Side-chain choices in a minibinder for Replication factor A protein 3

The target is Replication factor A protein 3 from Poaceae.

Target sequence: MDTSAPSPFVNGETLKTFLGRRVRTVVQVQHNEGGVLLGLSTDGHQLTIRGASGAPEPPHYIEVIGIADSSLSIRAESCTDFGENFDQ

Starting binder sequence: MSVREKLERLYRYLAFHLLRLFEPHPRLQASLRVRPIIQGGRVKALVEVTVKAPSGREYTIRYISPDFSPRETFRAVEREFLAIARLNQ

Predicted structure:
Amino acid sequence: MDTSAPSPFVNGETLKTFLGRRVRTVVQVQHNEGGVLLGLSTDGHQLTIRGASGAPEPPHYIEVIGIADSSLSIRAESCTDFGENFDQ
Amino acid sequence: MSVREKLERLYRYLAFHLLRLFEPHPRLQASLRVRPIIQGGRVKALVEVTVKAPSGREYTIRYISPDFSPRETFRAVEREFLAIARLNQ
């Protein structure tokens, strides 16, 4: 597992500054249908995650690594299920 | 719990809480890496947070967690990050 050059973290406010670049974020899944996922970022923005087939159902958190393709959307390369409870 | 599971739990906790910590500091770019190391015959977690300021300065926060404690690790990294943020206000 190679993590030697990890992508920068973004939130909904900062996604627009990384258009075209590989980014990393955590969202809570709100809706997941047909490979398009709506997720709530930690700063309260709703992000559209494209290519997210196989991602978990609400209210799971996921880490998304992908290409920022608009100010509020990411084309996912990887979604990792963080589960529902990780503040323990 | 296996070492892999402890590292995954620690990473998830840090990713979520650090992302929230970064929110008031949008001009700082930050990344997170967690990997195992062996120190004194014991497996520990090495946590690295890289922070790039708008000036181009880069800082690396390194913390070694002997017990993989998510809360203790976050508090240690938090203190260092906030010091960096203050220097770059």
């Amino acid at each position: 597992m190679d993590t030697s050059a990890p992508s920068p973290f973004v939130n909904g406010e900062t996604l627009k500054t990384f258009l075209g670049r590989r980014v990393r974020t955590v969202v809570q899944v709100q809706h997941n249908e047909g490979g398009v996922l709506l997720g709530l970022s930690t700063d309260g923005h709703q992000l559209t995650i494209r290519g997210a087939s196989g991602a978990p159902e609400p209210p799971h958190y996921i880490e998304v690594i992908g290409i920022a393709d608009s100010s509020l959307s990411i084309r996912a390369e990887s979604c990792t299920d963080f589960g529902e409870n990780f503040d323990q | 719990m296996s070492v892999r599971e402890k590292l995954e739990r620690l990473y998830r906790y840090l990713a979520f809480h650090l992302l929230r910590l970064f929110e008031p500091h949008p001009r700082l770019q930050a990344s997170l890496r967690v990997r195992p190391i062996i120190q004194g015959g014991r497996v520990k977690a090495l946590v690295e947070v890289t922070v790039k300021a708008p000036s181009g300065r880069e800082y690396t926060i390194r913390y070694i967690s002997p017990d993989f404690s998510p809360r203790e690790t976050f508090r240690a990294v938090e203190r260092e990050f906030l010091a960096i943020a203050r220097l770059n206000q």

All structures and binding effects described here are predicted by computation, and none is measured.

The binder's loop residue Pro26 grazes the target's Thr14. Would a P26Y variant outcompete the starting design? No, it is predicted to lose. Tyrosine makes the same marginal contact, so the cost may come from giving up proline's restraint on the loop.

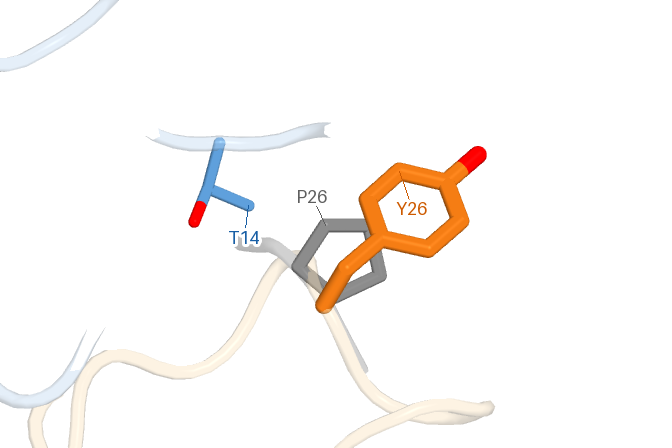
P26Y beside target Thr14, with the old side chain gray, the new one orange and the target blue. These views use one predicted model apiece and draw its polar contacts as dashes; the text follows the consensus of the predictions, so the two can differ.

Phe16, in the binder's first helix, rests against the target's Thr42, Tyr61 and Phe86. Which way does F16Y shift affinity? Upward, by prediction, and this variant becomes the current lead. Tyrosine keeps the same partners, and its hydroxyl may suit this partly polar patch, although no new hydrogen bond appears.

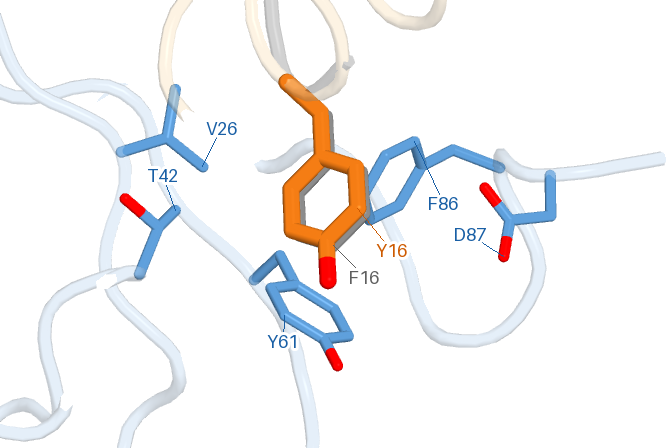
F16Y with target Thr42, Tyr61 and Phe86.

Y16E replaces that ring with an acidic side chain. Is weaker binding to be expected? Yes, far weaker binding is predicted. The variant cannot be placed reliably on the target, probably because glutamate brings charge where the target's rings favor aromatic packing.

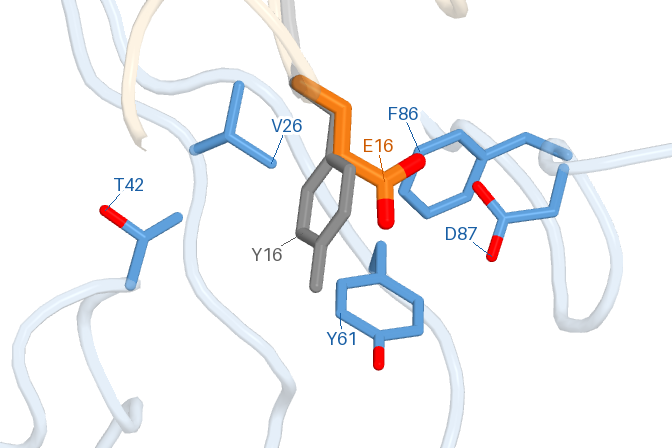
Y16E laid onto the earlier design's pose, near target Thr42, Tyr61 and Phe86.

Arg33, on the binder's first strand, just reaches the target's Pro6. Does R33Y improve on the current lead? No, predicted binding is on a par, so arginine stays. Tyrosine only skims the target's Ser4 and Pro6, apparently too lightly to matter.

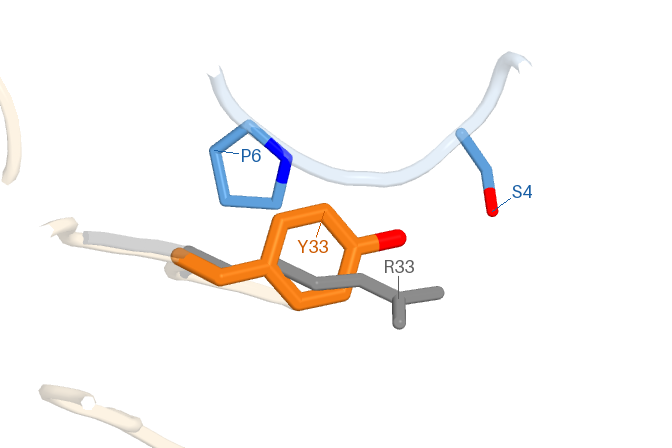
R33Y near target Ser4 and Pro6.

A15L, L32W and R71N come together. The binder's Ala15 sits against target Phe9 and Phe82, its Leu32 meets Phe9, and its Arg71 brushes target Asp87. Does this variant hold on more tightly? Seemingly not; its predicted grip loosens greatly, and no dependable pose emerges. Crowding around Phe9 is plausible, but this variant cannot single out a mutation.

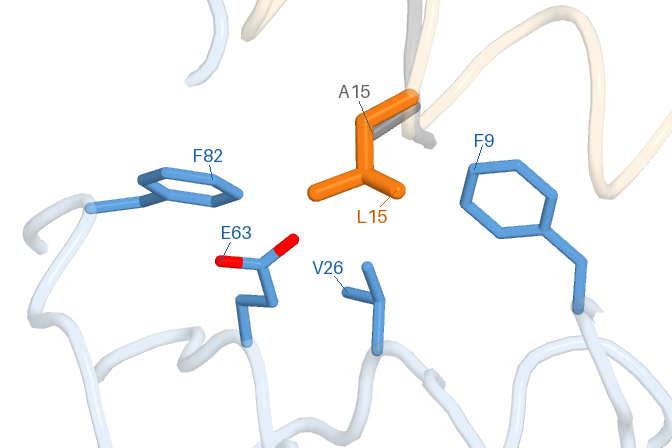
A15L with target Phe9, Val26, Glu63 and Phe82.

Along the binder's first helix, Arg12 lies against target Phe82 and Phe86, while Tyr13 and, faintly, His17 touch target Asp87. Do R12K, Y13F and H17E together gain affinity? No, they reduce predicted affinity. Lys12 keeps only Phe82, Phe13 still meets Asp87, and Glu17 has no lasting contact. Lost packing or repulsion between Glu17 and Asp87 could contribute.

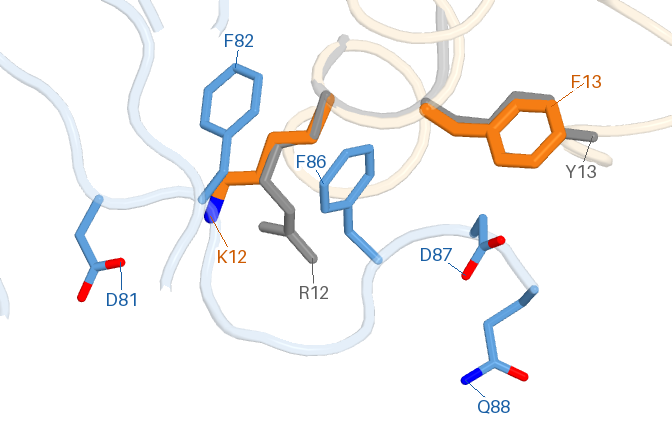
R12K and Y13F with target Phe82, Phe86 and Asp87.

The binder's Arg9 lightly touches target Gln88, while its Phe22 and Leu32 both lean on target Phe9. Would a variant with R9F, F22Y and L32K outcompete the current lead? No, it is predicted to lose heavily, and its placement is uncertain. Burying lysine's charge beside the target's Phe9 could be costly, though the other mutations may share the blame.

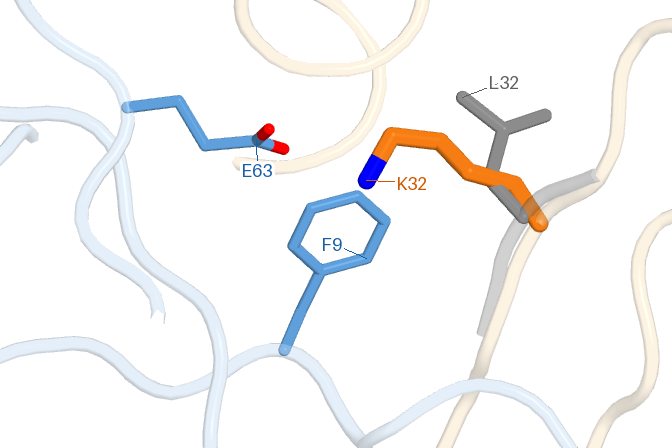
L32K laid onto the earlier design's pose, near target Phe9 and Glu63.

Now consider F22L, S31F and K52E. The binder's Phe22 contacts target Phe9, its Ser31 contacts target Pro6, and its Lys52, on the second strand, has no steady partner. Which way does affinity move? It is predicted to rise, making this the current lead. Phe31 spreads across target Pro6, Ser7 and Pro8, and Glu52 stays out of contact. Leu22 only grazes Phe9, but the binder's Leu18 now settles against that ring. Either packing change might explain the gain.

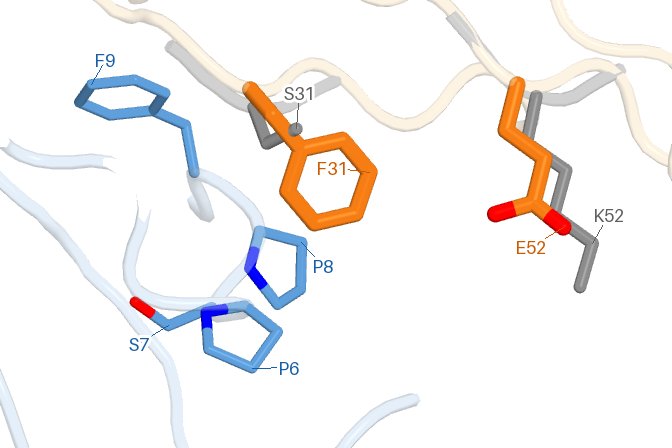
S31F and K52E, with target Pro6, Ser7, Pro8 and Phe9.

Leu19, in the binder's first helix, nestles among target Phe9, Thr25, Val26 and Thr42. Would one expect L19T to bind less well? Yes, weaker binding is expected. Threonine preserves the backbone hydrogen bond to target Asn11 but packs only against Thr42. It is probably too short and polar to fill this largely hydrophobic pocket.

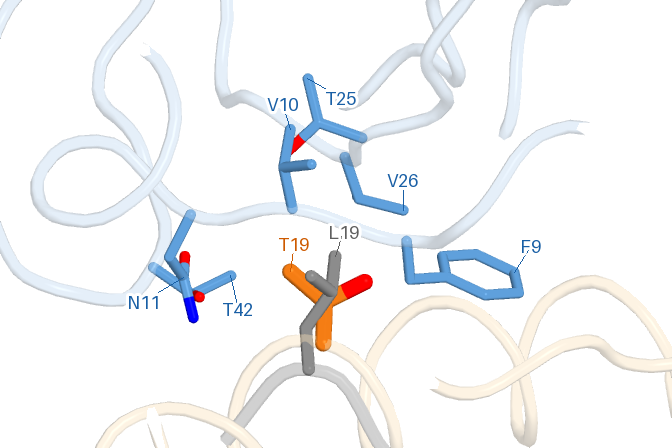
L19T among target Phe9, Asn11, Thr25, Val26 and Thr42.

Farther along that helix, Glu23 touches target Asp43 and hydrogen-bonds to its backbone. Does E23V improve binding? Yes, predicted binding improves, and the mutation joins the current lead. Valine loses the hydrogen bond but still rests on Asp43. Removing a negative charge beside an acidic residue may outweigh the lost bond.

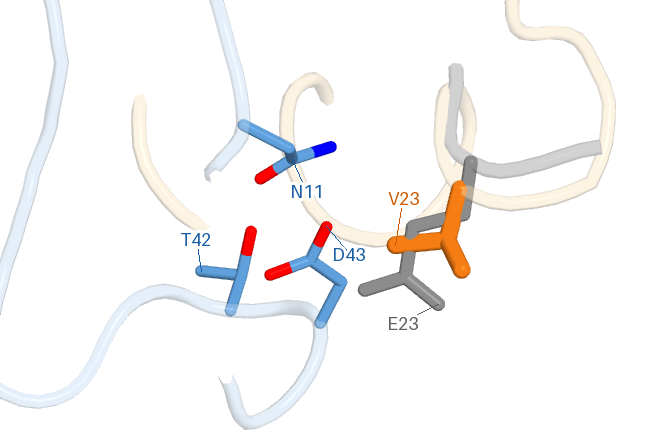
E23V beside target Asn11, Thr42 and Asp43.

E52K restores lysine at a binder position with no stable target contact. Does this variant hold on more tightly? Seemingly not; its modelled grip stays similar, and Glu52 is kept. Lysine finds no partner either, which may be why reversing the charge matters little.

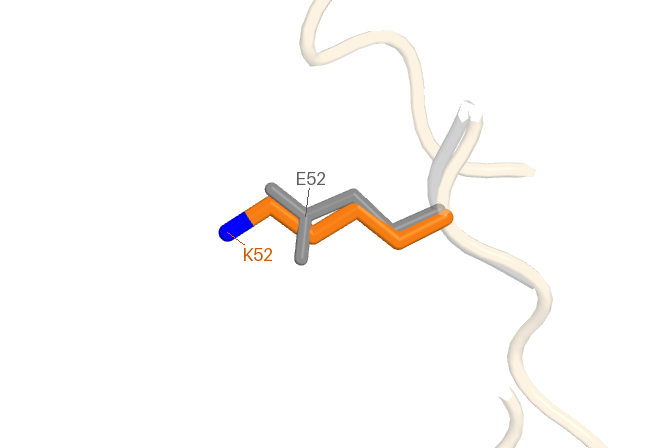
E52K, with no target residue close enough to be drawn.

The binder's Phe31 covers target Pro6, Ser7 and Pro8. Is F31S a gain-of-affinity mutation? Yes, computed affinity improves, and the current lead takes serine back. It touches only Pro6, so the contacts do not explain the gain. With Phe31 unhelpful and position 52 indifferent, F22L is the likeliest source of the earlier combined improvement, though it is not tested alone.

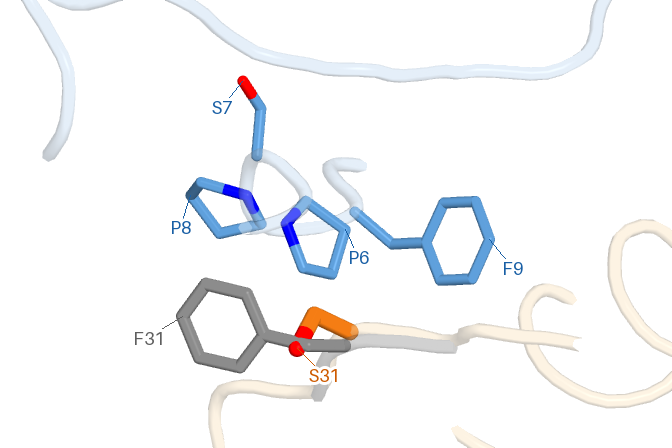
F31S beside target Pro6, Ser7, Pro8 and Phe9.

Next on the binder's first strand, Leu32 presses against target Phe9. Would L32D outcompete the current lead? No, it is predicted to lose by a wide margin. Aspartate still meets Phe9 and forms a salt bridge with target Arg24, but the binder shifts and its Leu19 loses the backbone hydrogen bond to target Asn11. The ion pair apparently cannot make up for disturbing a hydrophobic fit.

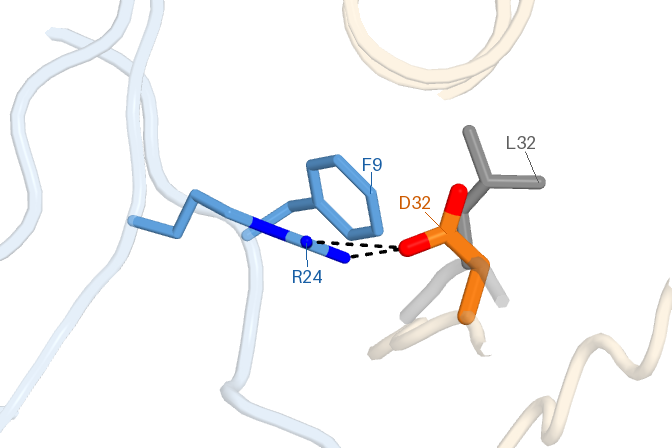
L32D with target Phe9 and Arg24.

In the current lead, Arg71 on the second helix hydrogen-bonds to the backbone of target Asp87. In which direction does R71Y shift affinity? Neither, by prediction, so arginine remains. Tyrosine makes no persistent contact, suggesting that this hydrogen bond contributes little.

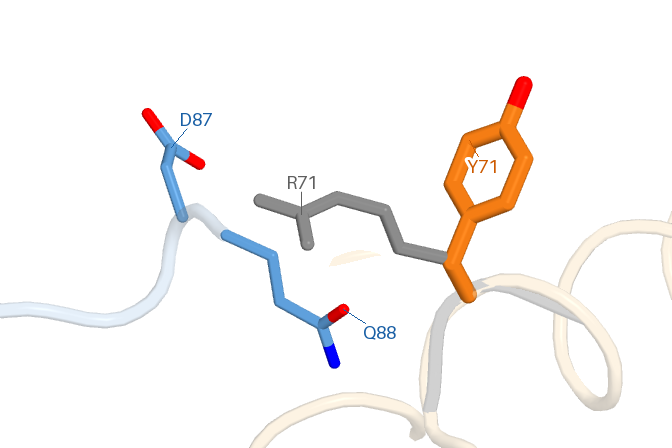
R71Y near target Asp87 and Gln88.

The binder's Tyr13 also lies against target Asp87. Is weaker binding expected from Y13F alone? No, comparable binding is predicted, and tyrosine stays. Phenylalanine keeps the contact, so the hydroxyl seems dispensable. This points to R12K, H17E or both as the trouble in the earlier combination.

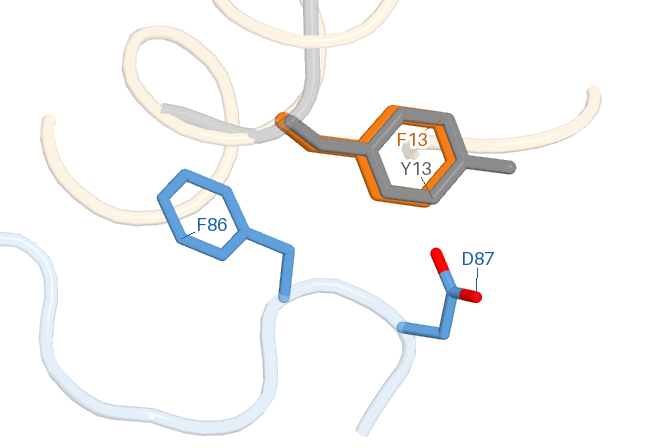
Y13F beside target Phe86 and Asp87.

The binder's Ala15 sets its methyl group against target Phe9 and Phe82. Does A15L by itself improve on the current lead? No, predicted binding declines sharply. Leucine additionally reaches target Arg24, Val26 and Glu63, and the binder's Leu22 and Ala30 now pack against Phe9, while its Ser31 leaves target Pro6. More contact need not mean a better fit: leucine probably crowds a space suited to alanine. This mutation could suffice to explain the earlier loss alongside L32W and R71N.

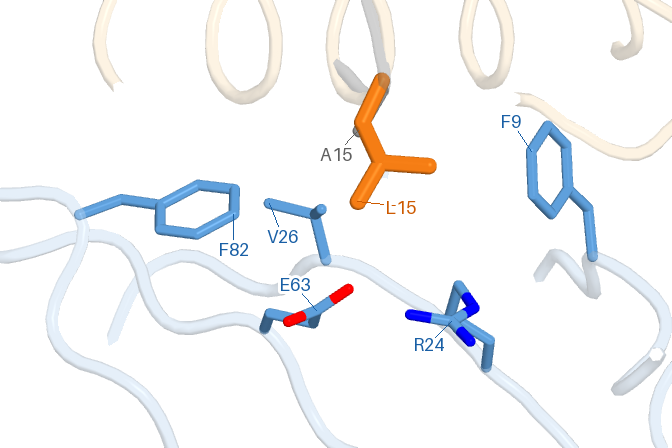
A15L among target Phe9, Arg24, Val26, Glu63 and Phe82.

Return to the binder's Leu19, seated among target Phe9, Thr25, Val26 and Thr42. Does the L19M variant hold on more tightly? Seemingly not; its predicted grip is similar, and leucine is retained. Methionine trades Thr25 for target Val10 and keeps a backbone hydrogen bond to Thr42 but not Asn11, while the binder's Val23 gains contact with Thr42. Unlike threonine, methionine seems long and hydrophobic enough for the pocket.

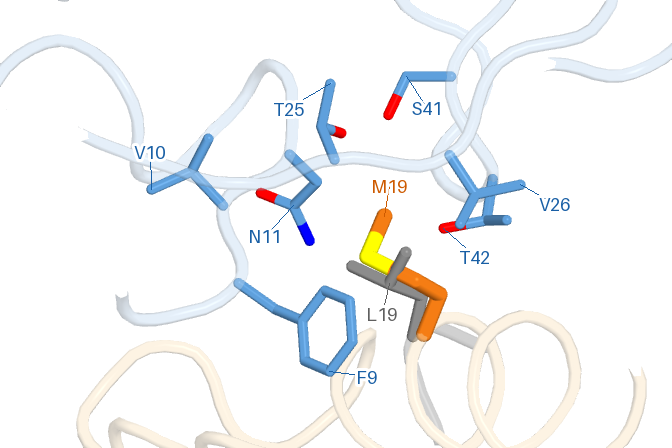
L19M among target Phe9, Val10, Thr25, Val26 and Thr42.

The binder's Ser31 rests on target Pro6. Is S31T a gain-of-affinity mutation? No, predicted affinity is about the same, and serine stays. Threonine meets the same proline, and its extra methyl group apparently adds little.

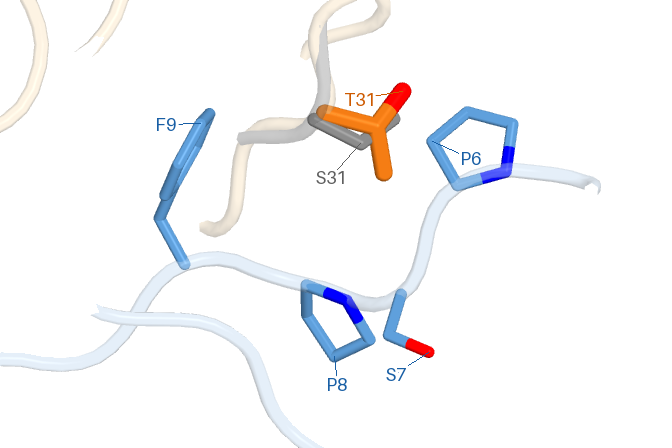
S31T beside target Pro6, Ser7, Pro8 and Phe9.

In the current lead, Pro26 skims target Glu13 and Thr14. Would the P26D variant outcompete it? Plausibly not; they are evenly matched in the prediction, so proline remains. Aspartate makes the same glancing contacts. Proline's rigidity therefore seems unnecessary, and the P26Y loss more likely reflects something about tyrosine that the contacts do not reveal.

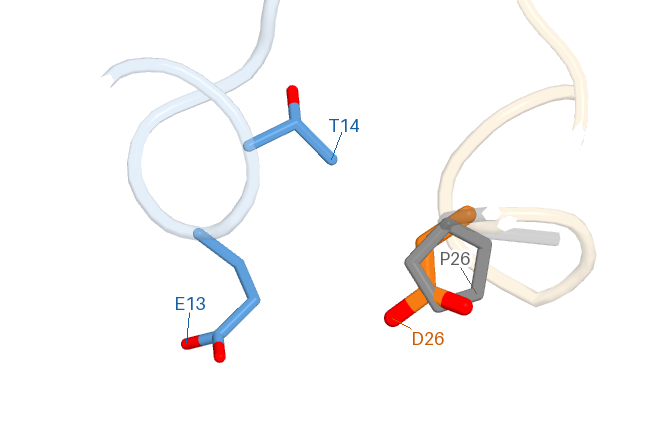
P26D near target Glu13 and Thr14.

The best design overall carries F16Y, F22L, E23V and K52E. It is predicted to bind far better than the start, with a confidently modelled interface.

Final binder sequence: MSVREKLERLYRYLAYHLLRLLVPHPRLQASLRVRPIIQGGRVKALVEVTVEAPSGREYTIRYISPDFSPRETFRAVEREFLAIARLNQ

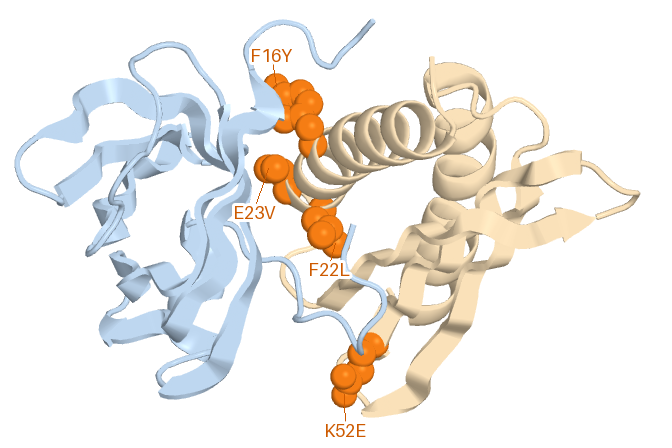
The final complex, with the target pale blue, the binder pale orange and side chains that differ from the start as orange spheres.

What, then, does this target want? The predictions favor a helix and a strand gathered around its Phe9. On the binder, that means a small alanine at 15, an aromatic ring at 16 (preferably tyrosine), leucine or methionine at 19, and leucine at 32. They also favor valine over glutamate at 23, serine or threonine at 31, and probably leucine at 22. The binder's Tyr11 hydrogen-bonds to target Arg24 and Glu63, and its Ala30 pairs backbones with Phe9, though no variant tests either position.

The predictions argue against bulk at binder positions 15 and 31, acidic residues at 16 and 32, a short polar residue at 19, and tyrosine at 26. Positions 13, 33, 52 and 71 tolerate the single mutations tried. Overall, the predictions favor side chains that match the size and polarity of their sites over those that simply touch more of the target.